Client: The target is a DUF302 domain-containing protein from Streptomyces.

Target sequence: MIMAAPVTVSLPVFIRVGDGAEVQAGTITADSATGMQLGQVDLLRAVADEIQRLIADRPADEGQSG

Starting antibody Fv: VH: EVQLVQSGAEVKKPGASVKVSCKASGYDFTKSDMHWVRQAPGQGLEWMGRIDPKDGKPNYAQKFQGRVTMTRDTSISTAYMELSRLRSDDTAVYYCARKNLGYWGQGTLVTVSS VL: QSVLTQPPSVSEAPRQRVTISCSGSSSKLGFFNVHWYQQLPGKAPKLLIYYNDERPAGVSDRFSGSKSGTSASLAISGLQSEDEADYYCAAHDIFEVGWVFGGGTKLTVL

Folding the sequences together gives this model.
């Protein structure tokens, strides 16, 4: 039996809210199960951070640029 | 009154670089991302990237990765966009914008011609 | 990659109403919020509508936005000659981190 070397896998991640269509949120590339899980953490944190940026920086009633 | 005032028009040769400035006033510069959007003559709007003025970390559109550098100087409330290795199809008006593209500067025409 | 599609031009008579559409793939536009911009000739874009239907202060209530499923619309009522401009929809892609714009719509008031 041959001892297997790590294999790099590249998997797309999709997000669905309710009954809506799936949206591809990103792609994770890793060579281990732990690496795949760490990639999931990184992707979810990046998306959450971006949503928070949008919330914090909403256009507001500040008058027009000159 | 909130204002975004950009540097003046530039004429460049292919292969050169250009650095456009955007001076902000009337708000806390560190509390709002600064975006850069360009528009070639007769064409639509194209997002280039943004910078978080608090820590200076940018996010660039993939098309400009490797050619664009966005920086800022918080002491003078000014953001900068530098585009290198210019070519004729980089001729455009370059805009800065803040508050998720809510408020825009007046634009800076960059002409790249031989 | 998101693609926002707008009609290249629309026209309508003064004091009438016009709508400008913005559509994308069902998964992308249905997920993202839409902004609308007016660009008068030789001027910077001006925000008209953000987050599908919110209007910033100083923008006339003749401008309204809506979004249903994968389609967004800008409506302009009581058309005036000064409304002749290019109009763009835009959306923020939270996954690829960036903004995408529609191709723009030229409005002519005849």
């Amino acid at each position: 039996m041959i001892m297997a070397a790590p294999v790099t896998v590249s998997l797309p991640v999709f997000i669905r809210v309710g009954d809506g269509a799936e949206v591809q949120a990103g792609t994770i590339t890793a060579d281990s199960a732990t690496g795949m899980q760490l990639g999931q953490v990184d992707l979810l944190r990046a998306v959450a951070d971006e949503i928070q940026r949008l919330i914090a920086d909403r256009p507001a009633d500040e008058g027009q640029s000159g | 009154e909130v204002q975004l005032v950009q540097s003046g028009a530039e004429v460049k040769k292919p292969g050169a670089s250009v650095k456009v400035s955007c001076k902000a006033s009337g708000y806390d510069f560190t509390k709002s991302d600064m975006h850069w959007v360009r528009q070639a003559p007769g064409q639509g709007l194209e997002w280039m990237g943004r910078i978080d003025p608090k820590d200076g970390k940018p996010n660039y559109a993939q098309k400009f990765q490797g050619r664009v550098t966005m920086t800022r100087d918080t002491s003078i409330s000014t953001a900068y966009m530098e585009l290198s290795r210019l070519r004729s199809d980089d001729t455009a008006v370059y805009y800065c914008a803040r508050k998720n593209l809510g408020y825009w500067g007046q634009g800076t025409l960059v002409t790249v011609s031989s | 990659q998101s693609v926002l599609t707008q009609p290249p031009s629309v026209s309508e008579a003064p004091r009438q109403r016009v709508t400008i559409s913005c559509s994308g793939s069902s998964s992308k536009l249905g997920f993202f919020n839409v902004h609308w911009y007016q660009q008068l000739p030789g001027k910077a874009p001006k925000l008209l509508i953000y987050y599908n239907d919110e209007r910033p202060a100083g923008v006339s209530d003749r401008f309204s936005g809506s979004k249903s499923g994968t389609s967004a619309s800008l409506a302009i009522s009581g058309l005036q000659s000064e409304d002749e401009a290019d109009y763009y929809c835009a959306a923020h892609d939270i996954f690829e981190v960036g903004w995408v714009f529609g191709g723009g719509t030229k409005l002519t008031v005849l």

Consultant: Every structure and outcome here is a computer prediction, with nothing measured in a lab.

Client: What does H:D52E + L:F31Y + L:H92S + L:V97K do?

Consultant: Predicted affinity rises, and this becomes the parent. H: and L: mark the heavy and light chains, each numbered sequentially; unprefixed residues are the target's. In CDR-L1, L:Tyr31 keeps phenylalanine's packing on Val17 and Val23 and adds hydrogen bonds to the Val17 and Ala21 backbone. H:Glu52 retains the salt bridge to Arg53 and now packs against it. In CDR-L3, L:Ser92 gives up histidine's hydrogen bond to Glu50, while L:Lys97 lies against Ala46 and Glu50. No substitution can take the credit alone.

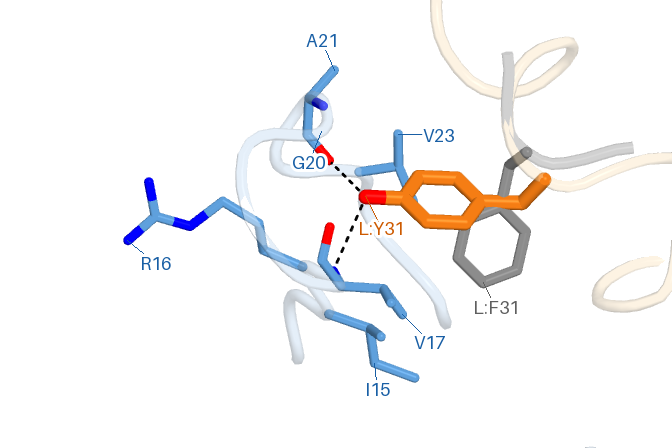
L:F31Y near Val17, Ala21 and Val23, with the old side chain gray, the new one orange and target residues blue. In every panel, a dashed line is a polar contact in that particular model; only those that persist from model to model count as bonds in the text.

Client: And L:S27W + L:Y51S + L:E54P + L:A57P on that parent?

Consultant: Predicted binding is greatly reduced. CDR-L2 loses its hold on Arg58: L:Tyr51 packed against it and hydrogen-bonded to the Leu54 backbone, and L:Glu54 supplied a salt bridge. Serine and proline replace none of this, a likely cause of the drop. L:Pro57 and the bulky L:Trp27 only graze the target.

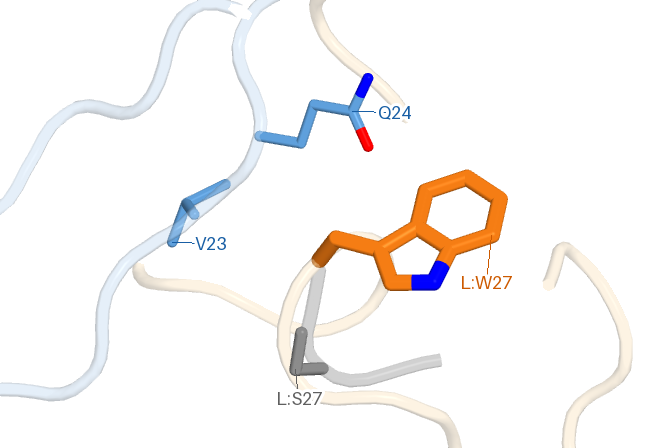
L:S27W near Val23 and Gln24, with the old binder laid onto the new pose.

Client: How about L:K28Y + L:Y50R?

Consultant: The pair is predicted to impair binding. L:Lys28 packed on Val23 and hydrogen-bonded to the Gln24 backbone, whereas tyrosine finds no lasting contact. In the framework, L:Arg50 trades ring packing on Pro59 for a hydrogen bond to its backbone, and brings positive charge close to Arg58, which may repel it.

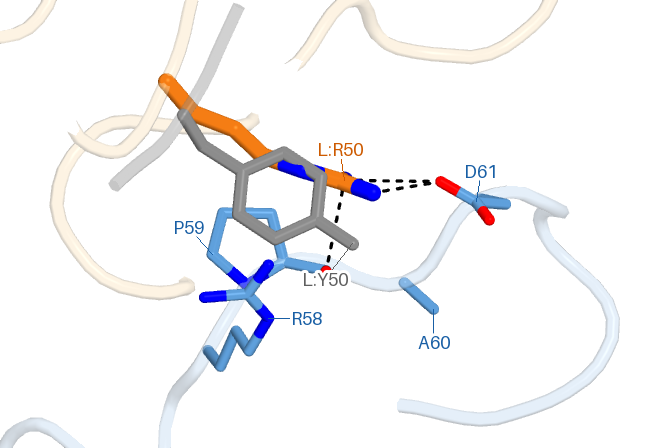
L:Y50R beside Arg58 and Pro59.

Client: What happens with H:S32Y + L:Y31F?

Consultant: Predicted affinity falls. Both substitutions exchange hydrogen bonds for packing. In CDR-H1, H:Tyr32 rests against Asp57, to which serine was bonded. L:Phe31 touches Ile15, Arg16, Val17 and Val23, but has no hydroxyl to offer the backbone. The salt bridge between H:Lys99 and Asp57 also disappears.

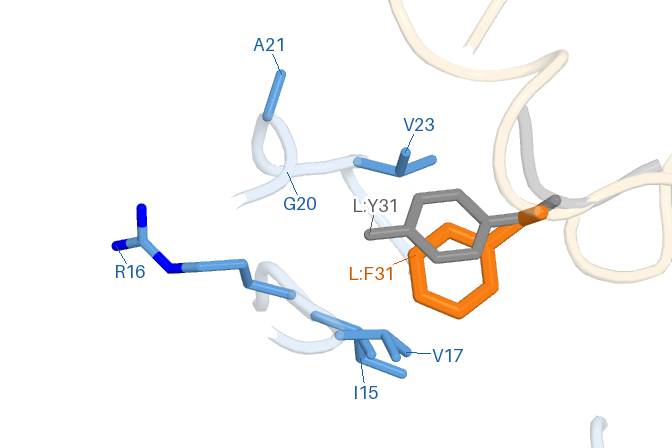
L:Y31F among Ile15, Arg16, Val17, Ala21 and Val23.

Client: Next is H:S32W + H:G102L + L:S92F + L:W99F.

Consultant: Predicted affinity falls sharply, and the complex can no longer be modelled reliably. Three small residues become bulky, including the serines contacting Asp57 and Leu54. Crowding is plausible, but there are no trustworthy new contacts to confirm it.

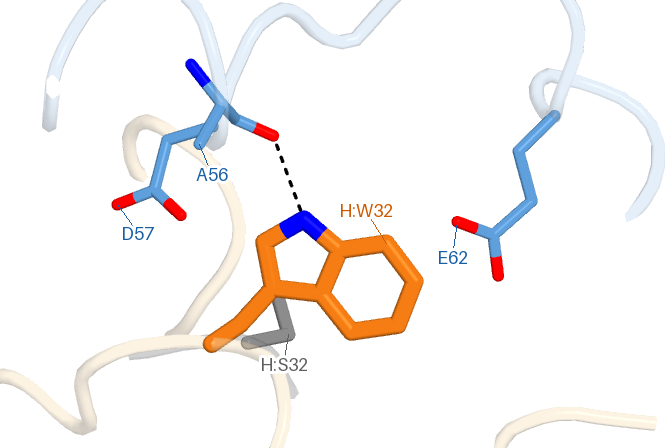
H:S32W near Ala56, Asp57 and Glu62.

Client: What about H:Y103Q + L:F95K?

Consultant: Predicted binding is reduced, and the binder shifts on the target. L:Phe95 lay on a hydrophobic patch of Val23, Ala25 and Val47. Lysine, whose charged tip prefers water, contacts Gln24 and Gly26 instead. In CDR-H3, H:Gln103 loses tyrosine's packing on Gln64, so either missing ring could matter.

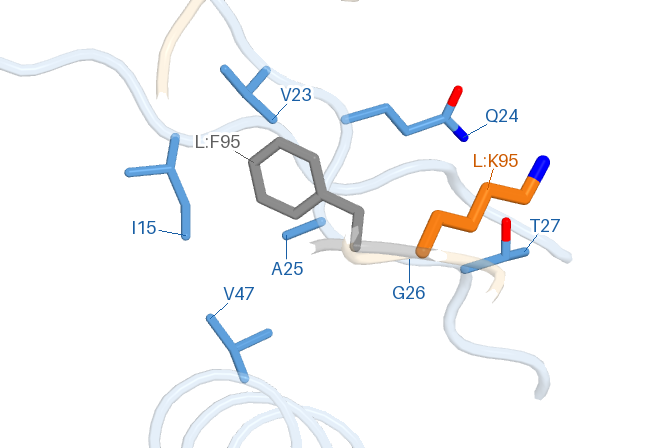
L:F95K near Val23, Gln24, Ala25, Gly26 and Val47.

Client: How does H:K99R + H:Y103D + L:Y31W + L:E54D fare?

Consultant: It is predicted to impair binding severely. H:Arg99 reaches the Arg58 backbone but lacks lysine's salt bridge to Asp57, and H:Asp103 puts negative charge beside Glu62. L:Trp31 packs broadly without tyrosine's backbone hydrogen bonds. L:Asp54 preserves the salt bridge to Arg58, making it the least obvious suspect.

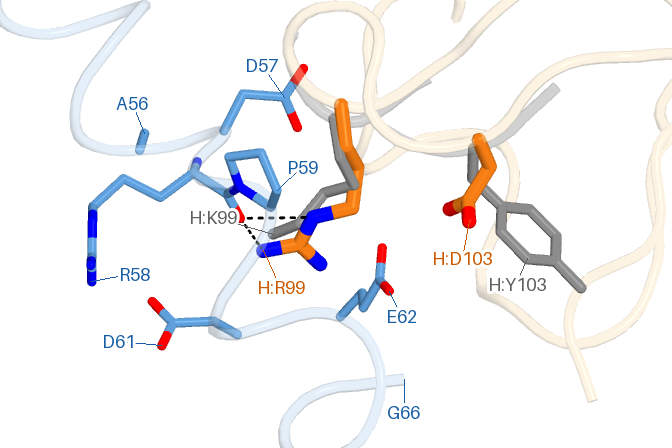
H:K99R + H:Y103D near Asp57, Arg58 and Glu62.

Client: And H:D33E + L:S27N + L:Y51K + L:F95I?

Consultant: Predicted affinity drops steeply, with no dependable placement for the binder. In the parent, H:Asp33 pairs with Arg53, L:Tyr51 leans on Arg58 and L:Phe95 covers the hydrophobic patch. Even conservative substitutions alter reach and shape, and L:Lys51 could repel Arg58, but the cause stays unresolved.

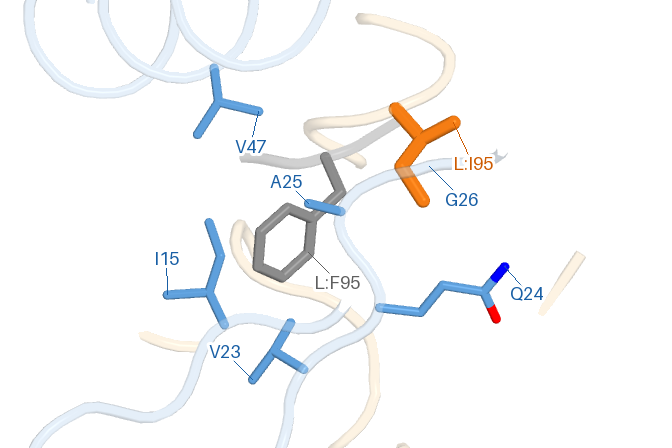
L:F95I near Val23, Ala25 and Val47.

Client: What comes of H:G102K + L:G30E?

Consultant: Predicted binding is improved, and both substitutions enter the parent. The glycines made little or no contact. Now H:Lys102 packs on Pro59 and hydrogen-bonds to the Ala60 backbone, while L:Glu30 packs on Gly20 and bonds to the Ala21 backbone. The gain probably comes from extending the interface onto these two target loops, with neither new charge forming a salt bridge.

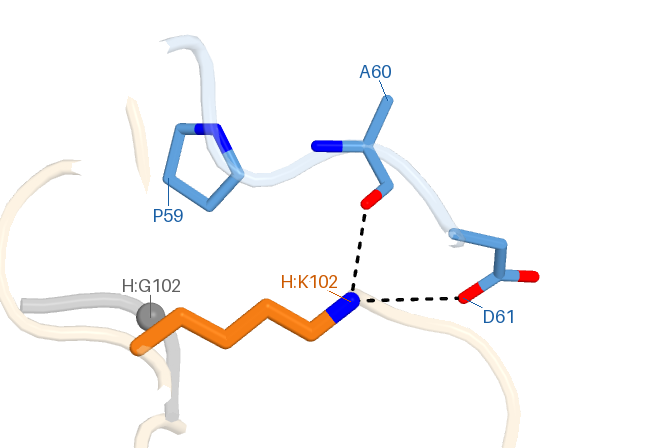
H:G102K beside Pro59, Ala60 and Asp61.

Client: From there, H:S32Y + H:D33R + H:K99Y + L:E30S?

Consultant: Predicted binding is much reduced, and the binder's position becomes uncertain. H:D33R reverses the charge that paired with Arg53, so repulsion is a reasonable guess. The round also puts large rings at two positions beside Asp57 and shortens the side chain that reached Gly20 and Ala21.

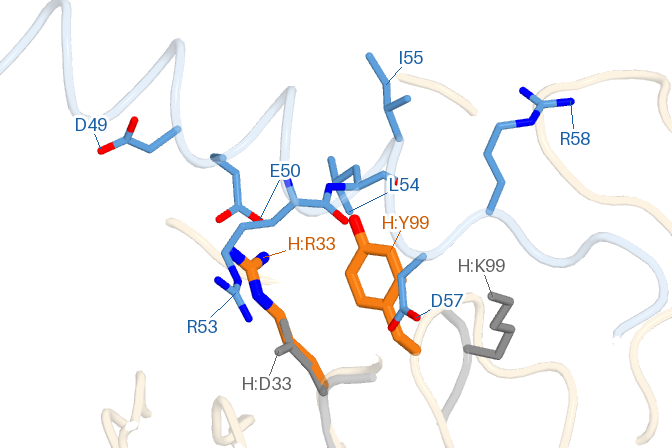
H:K99Y + H:D33R near Arg53, Asp57 and Arg58, with the variant laid onto the earlier design's pose.

Client: What about H:K99N + L:G98A?

Consultant: Predicted affinity rises, giving a new parent. In the previous one, H:Lys99 only packed against Asp57 and Arg58. H:Asn99 hydrogen-bonds to the backbone of both and to the Asp57 side chain, so a short amide seems well suited to the end of this target helix. L:Ala98, like the glycine before it, stays clear of the target, though it could contribute indirectly.

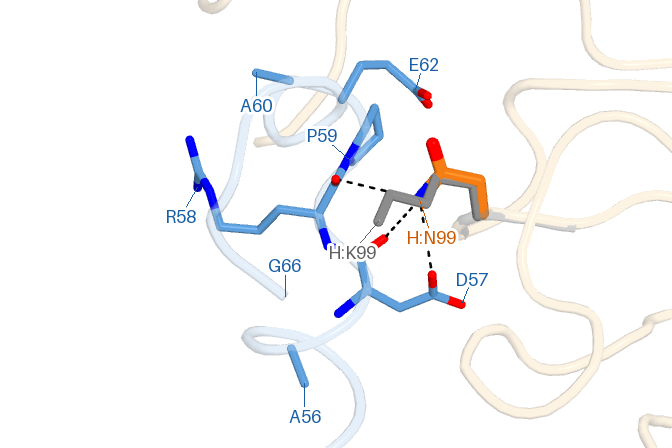
H:K99N near Asp57, Arg58 and Pro59.

Client: How does H:D33L + H:E52N turn out?

Consultant: Predicted affinity declines. Both salt bridges to Arg53 are gone: H:Leu33 merely packs against it, and H:Asn52 loses steady contact. The hydrogen bond from position 33 to the Asp57 backbone goes too. This suggests that Arg53 needs an acidic partner, although the round cannot say which of the two matters more.

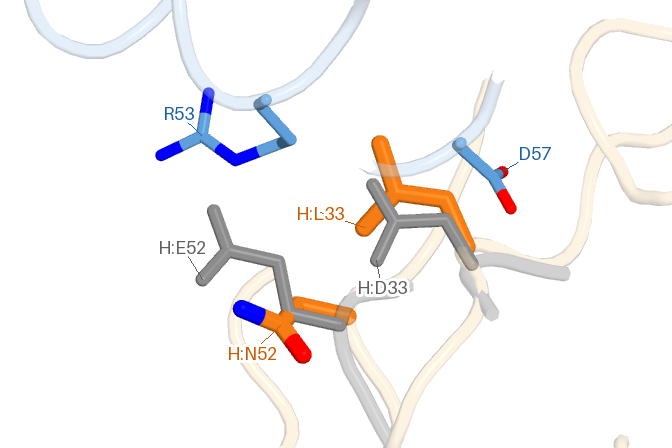
H:D33L + H:E52N beside Arg53 and Asp57.

Client: And L:S27G + L:Y31R?

Consultant: These are predicted to impair binding heavily, leaving no credible model of the complex. L:Ser27 hardly touched the target, so I suspect the loss of L:Tyr31, whose ring and hydroxyl suited Val17, Val23 and the nearby backbone. Glycine might also loosen CDR-L1.

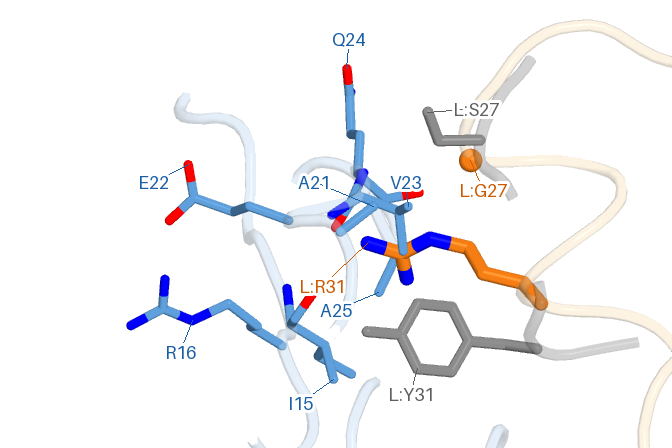
L:Y31R + L:S27G near Ile15, Ala21 and Val23, with the variant laid onto the earlier design's pose.

Client: What does H:D33E + H:K102N + L:Y50S + L:I94V give?

Consultant: A large fall in predicted affinity, with the binding geometry left in doubt. The two residues changed beside Pro59, H:Lys102 and L:Tyr50, both shrink, as does L:Ile94, which packed on Glu50 and Ile51. Lost packing may add up. H:D33E has now appeared in two steep drops, but never alone.

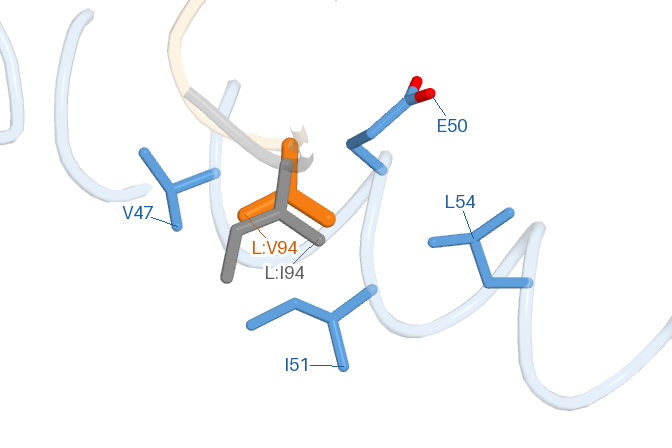
L:I94V near Val47, Glu50, Ile51 and Leu54.

Client: How about H:S32D + L:Y50Q?

Consultant: Predicted binding is reduced. L:Gln50 still packs on Pro59, though without an aromatic face. H:Asp32 loses serine's hydrogen bond and sets one acid against another, Asp57. Nearby, H:Asn99 and H:Asn100 lose hydrogen bonds to Asp57 and Arg58, so the disturbance appears to spread through that polar network.

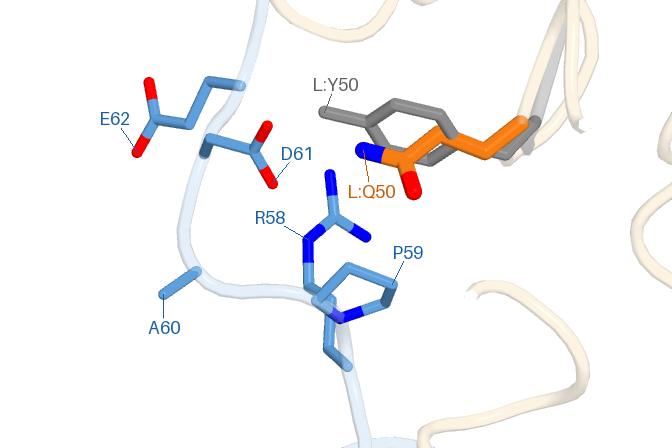
L:Y50Q near Arg58, Pro59 and Ala60.

Client: What happens with H:S32H + H:N99M + L:E30V + L:S92Y?

Consultant: Predicted affinity falls a long way. H:Met99 packs on Pro59 but forfeits asparagine's hydrogen bonds, and L:Val30 only brushes Ala21. H:His32 keeps the bond to Asp57. L:Tyr92 even gains one to Glu50, but its neighbours L:Lys97 and L:Trp99 lose their packing on Ala46 and Leu54, perhaps displaced by the ring.

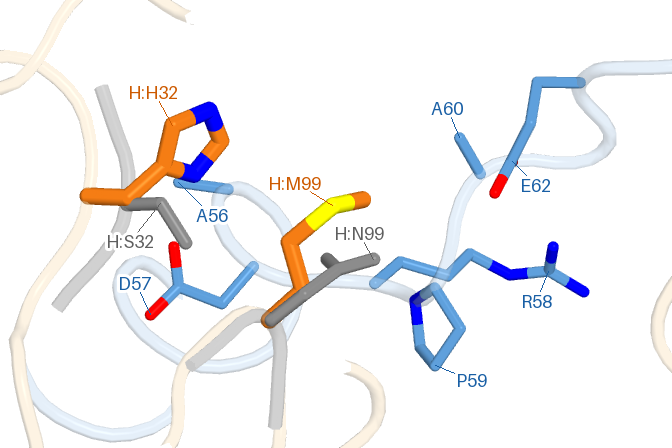
H:N99M + H:S32H near Asp57, Arg58 and Pro59.

Client: And L:Y31F + L:Y51W?

Consultant: This is predicted to impair binding. L:Phe31 again packs without hydrogen-bonding to Val17 and Ala21, and L:Glu30 loses its contacts too. L:Trp51 spreads over Leu54, Arg58 and Pro59 but drops the hydrogen bond to the Leu54 backbone. The extra hydrophobic contact apparently does not make up for those bonds.

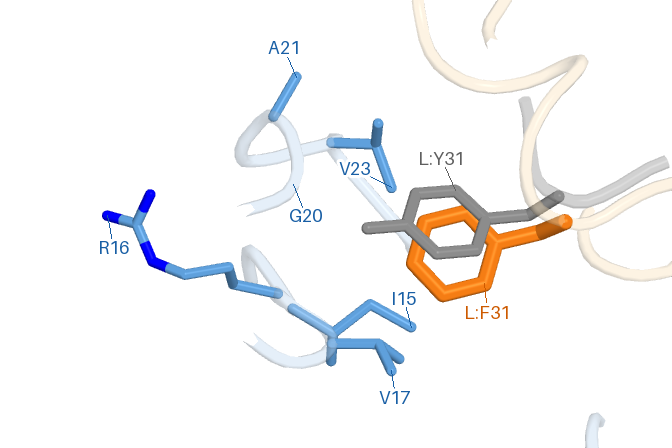
L:Y31F near Ile15, Val17, Ala21 and Val23.

Client: Which design comes out best overall?

Consultant: The parent formed by H:K99N + L:G98A, which also carries H:D52E + H:G102K + L:G30E + L:F31Y + L:H92S + L:V97K. Its predicted binding is greatly improved over the start, and its interface is modelled with confidence.

Final sequences: VH: EVQLVQSGAEVKKPGASVKVSCKASGYDFTKSDMHWVRQAPGQGLEWMGRIEPKDGKPNYAQKFQGRVTMTRDTSISTAYMELSRLRSDDTAVYYCARNNLKYWGQGTLVTVSS VL: QSVLTQPPSVSEAPRQRVTISCSGSSSKLEYFNVHWYQQLPGKAPKLLIYYNDERPAGVSDRFSGSKSGTSASLAISGLQSEDEADYYCAASDIFEKAWVFGGGTKLTVL

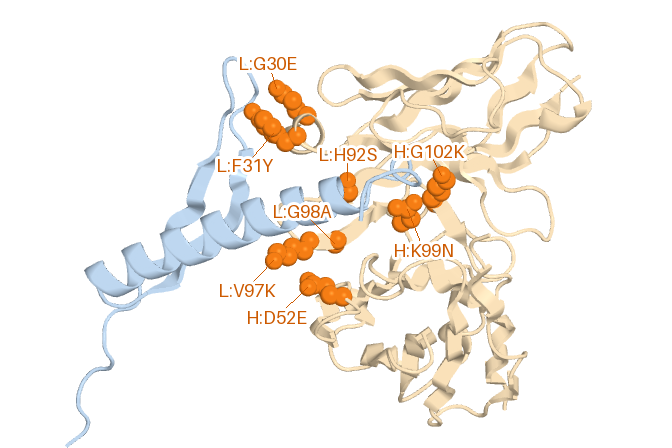
The whole final complex, with the target pale blue, the binder pale orange and side chains that differ from the start as orange spheres.

Client: So what does this target want from a binder?

Consultant: Along its helix, the predictions favor acids at H:33 and H:52 for Arg53, and compact polar residues around Asp57: H:Ser32, H:Asn99 and H:Asn100. Glu50 pairs with H:Arg50, while L:Ile94 packs on Ile51, and L:Ser92 and L:Trp99 on Leu54. In the following loop, Arg58 suits L:Tyr51 and an acid at L:54, and Pro59 suits packing from L:Tyr50 and H:Lys102.

On the strands and their connecting loop, they favor L:Phe95 over Val23 and Ala25, extending to the helix's Val47, plus residues that hydrogen-bond to exposed backbone: L:Lys28, L:Glu30 and L:Tyr31.

They disfavor removing the acids at Arg53, adding like charges beside Asp57, Arg58 or Glu62, enlarging H:Ser32 or L:Ser92, putting charge on the hydrophobic patch, and trading tyrosine's hydrogen bonds for more packing. Since every round combines substitutions, each single-position preference remains an inference.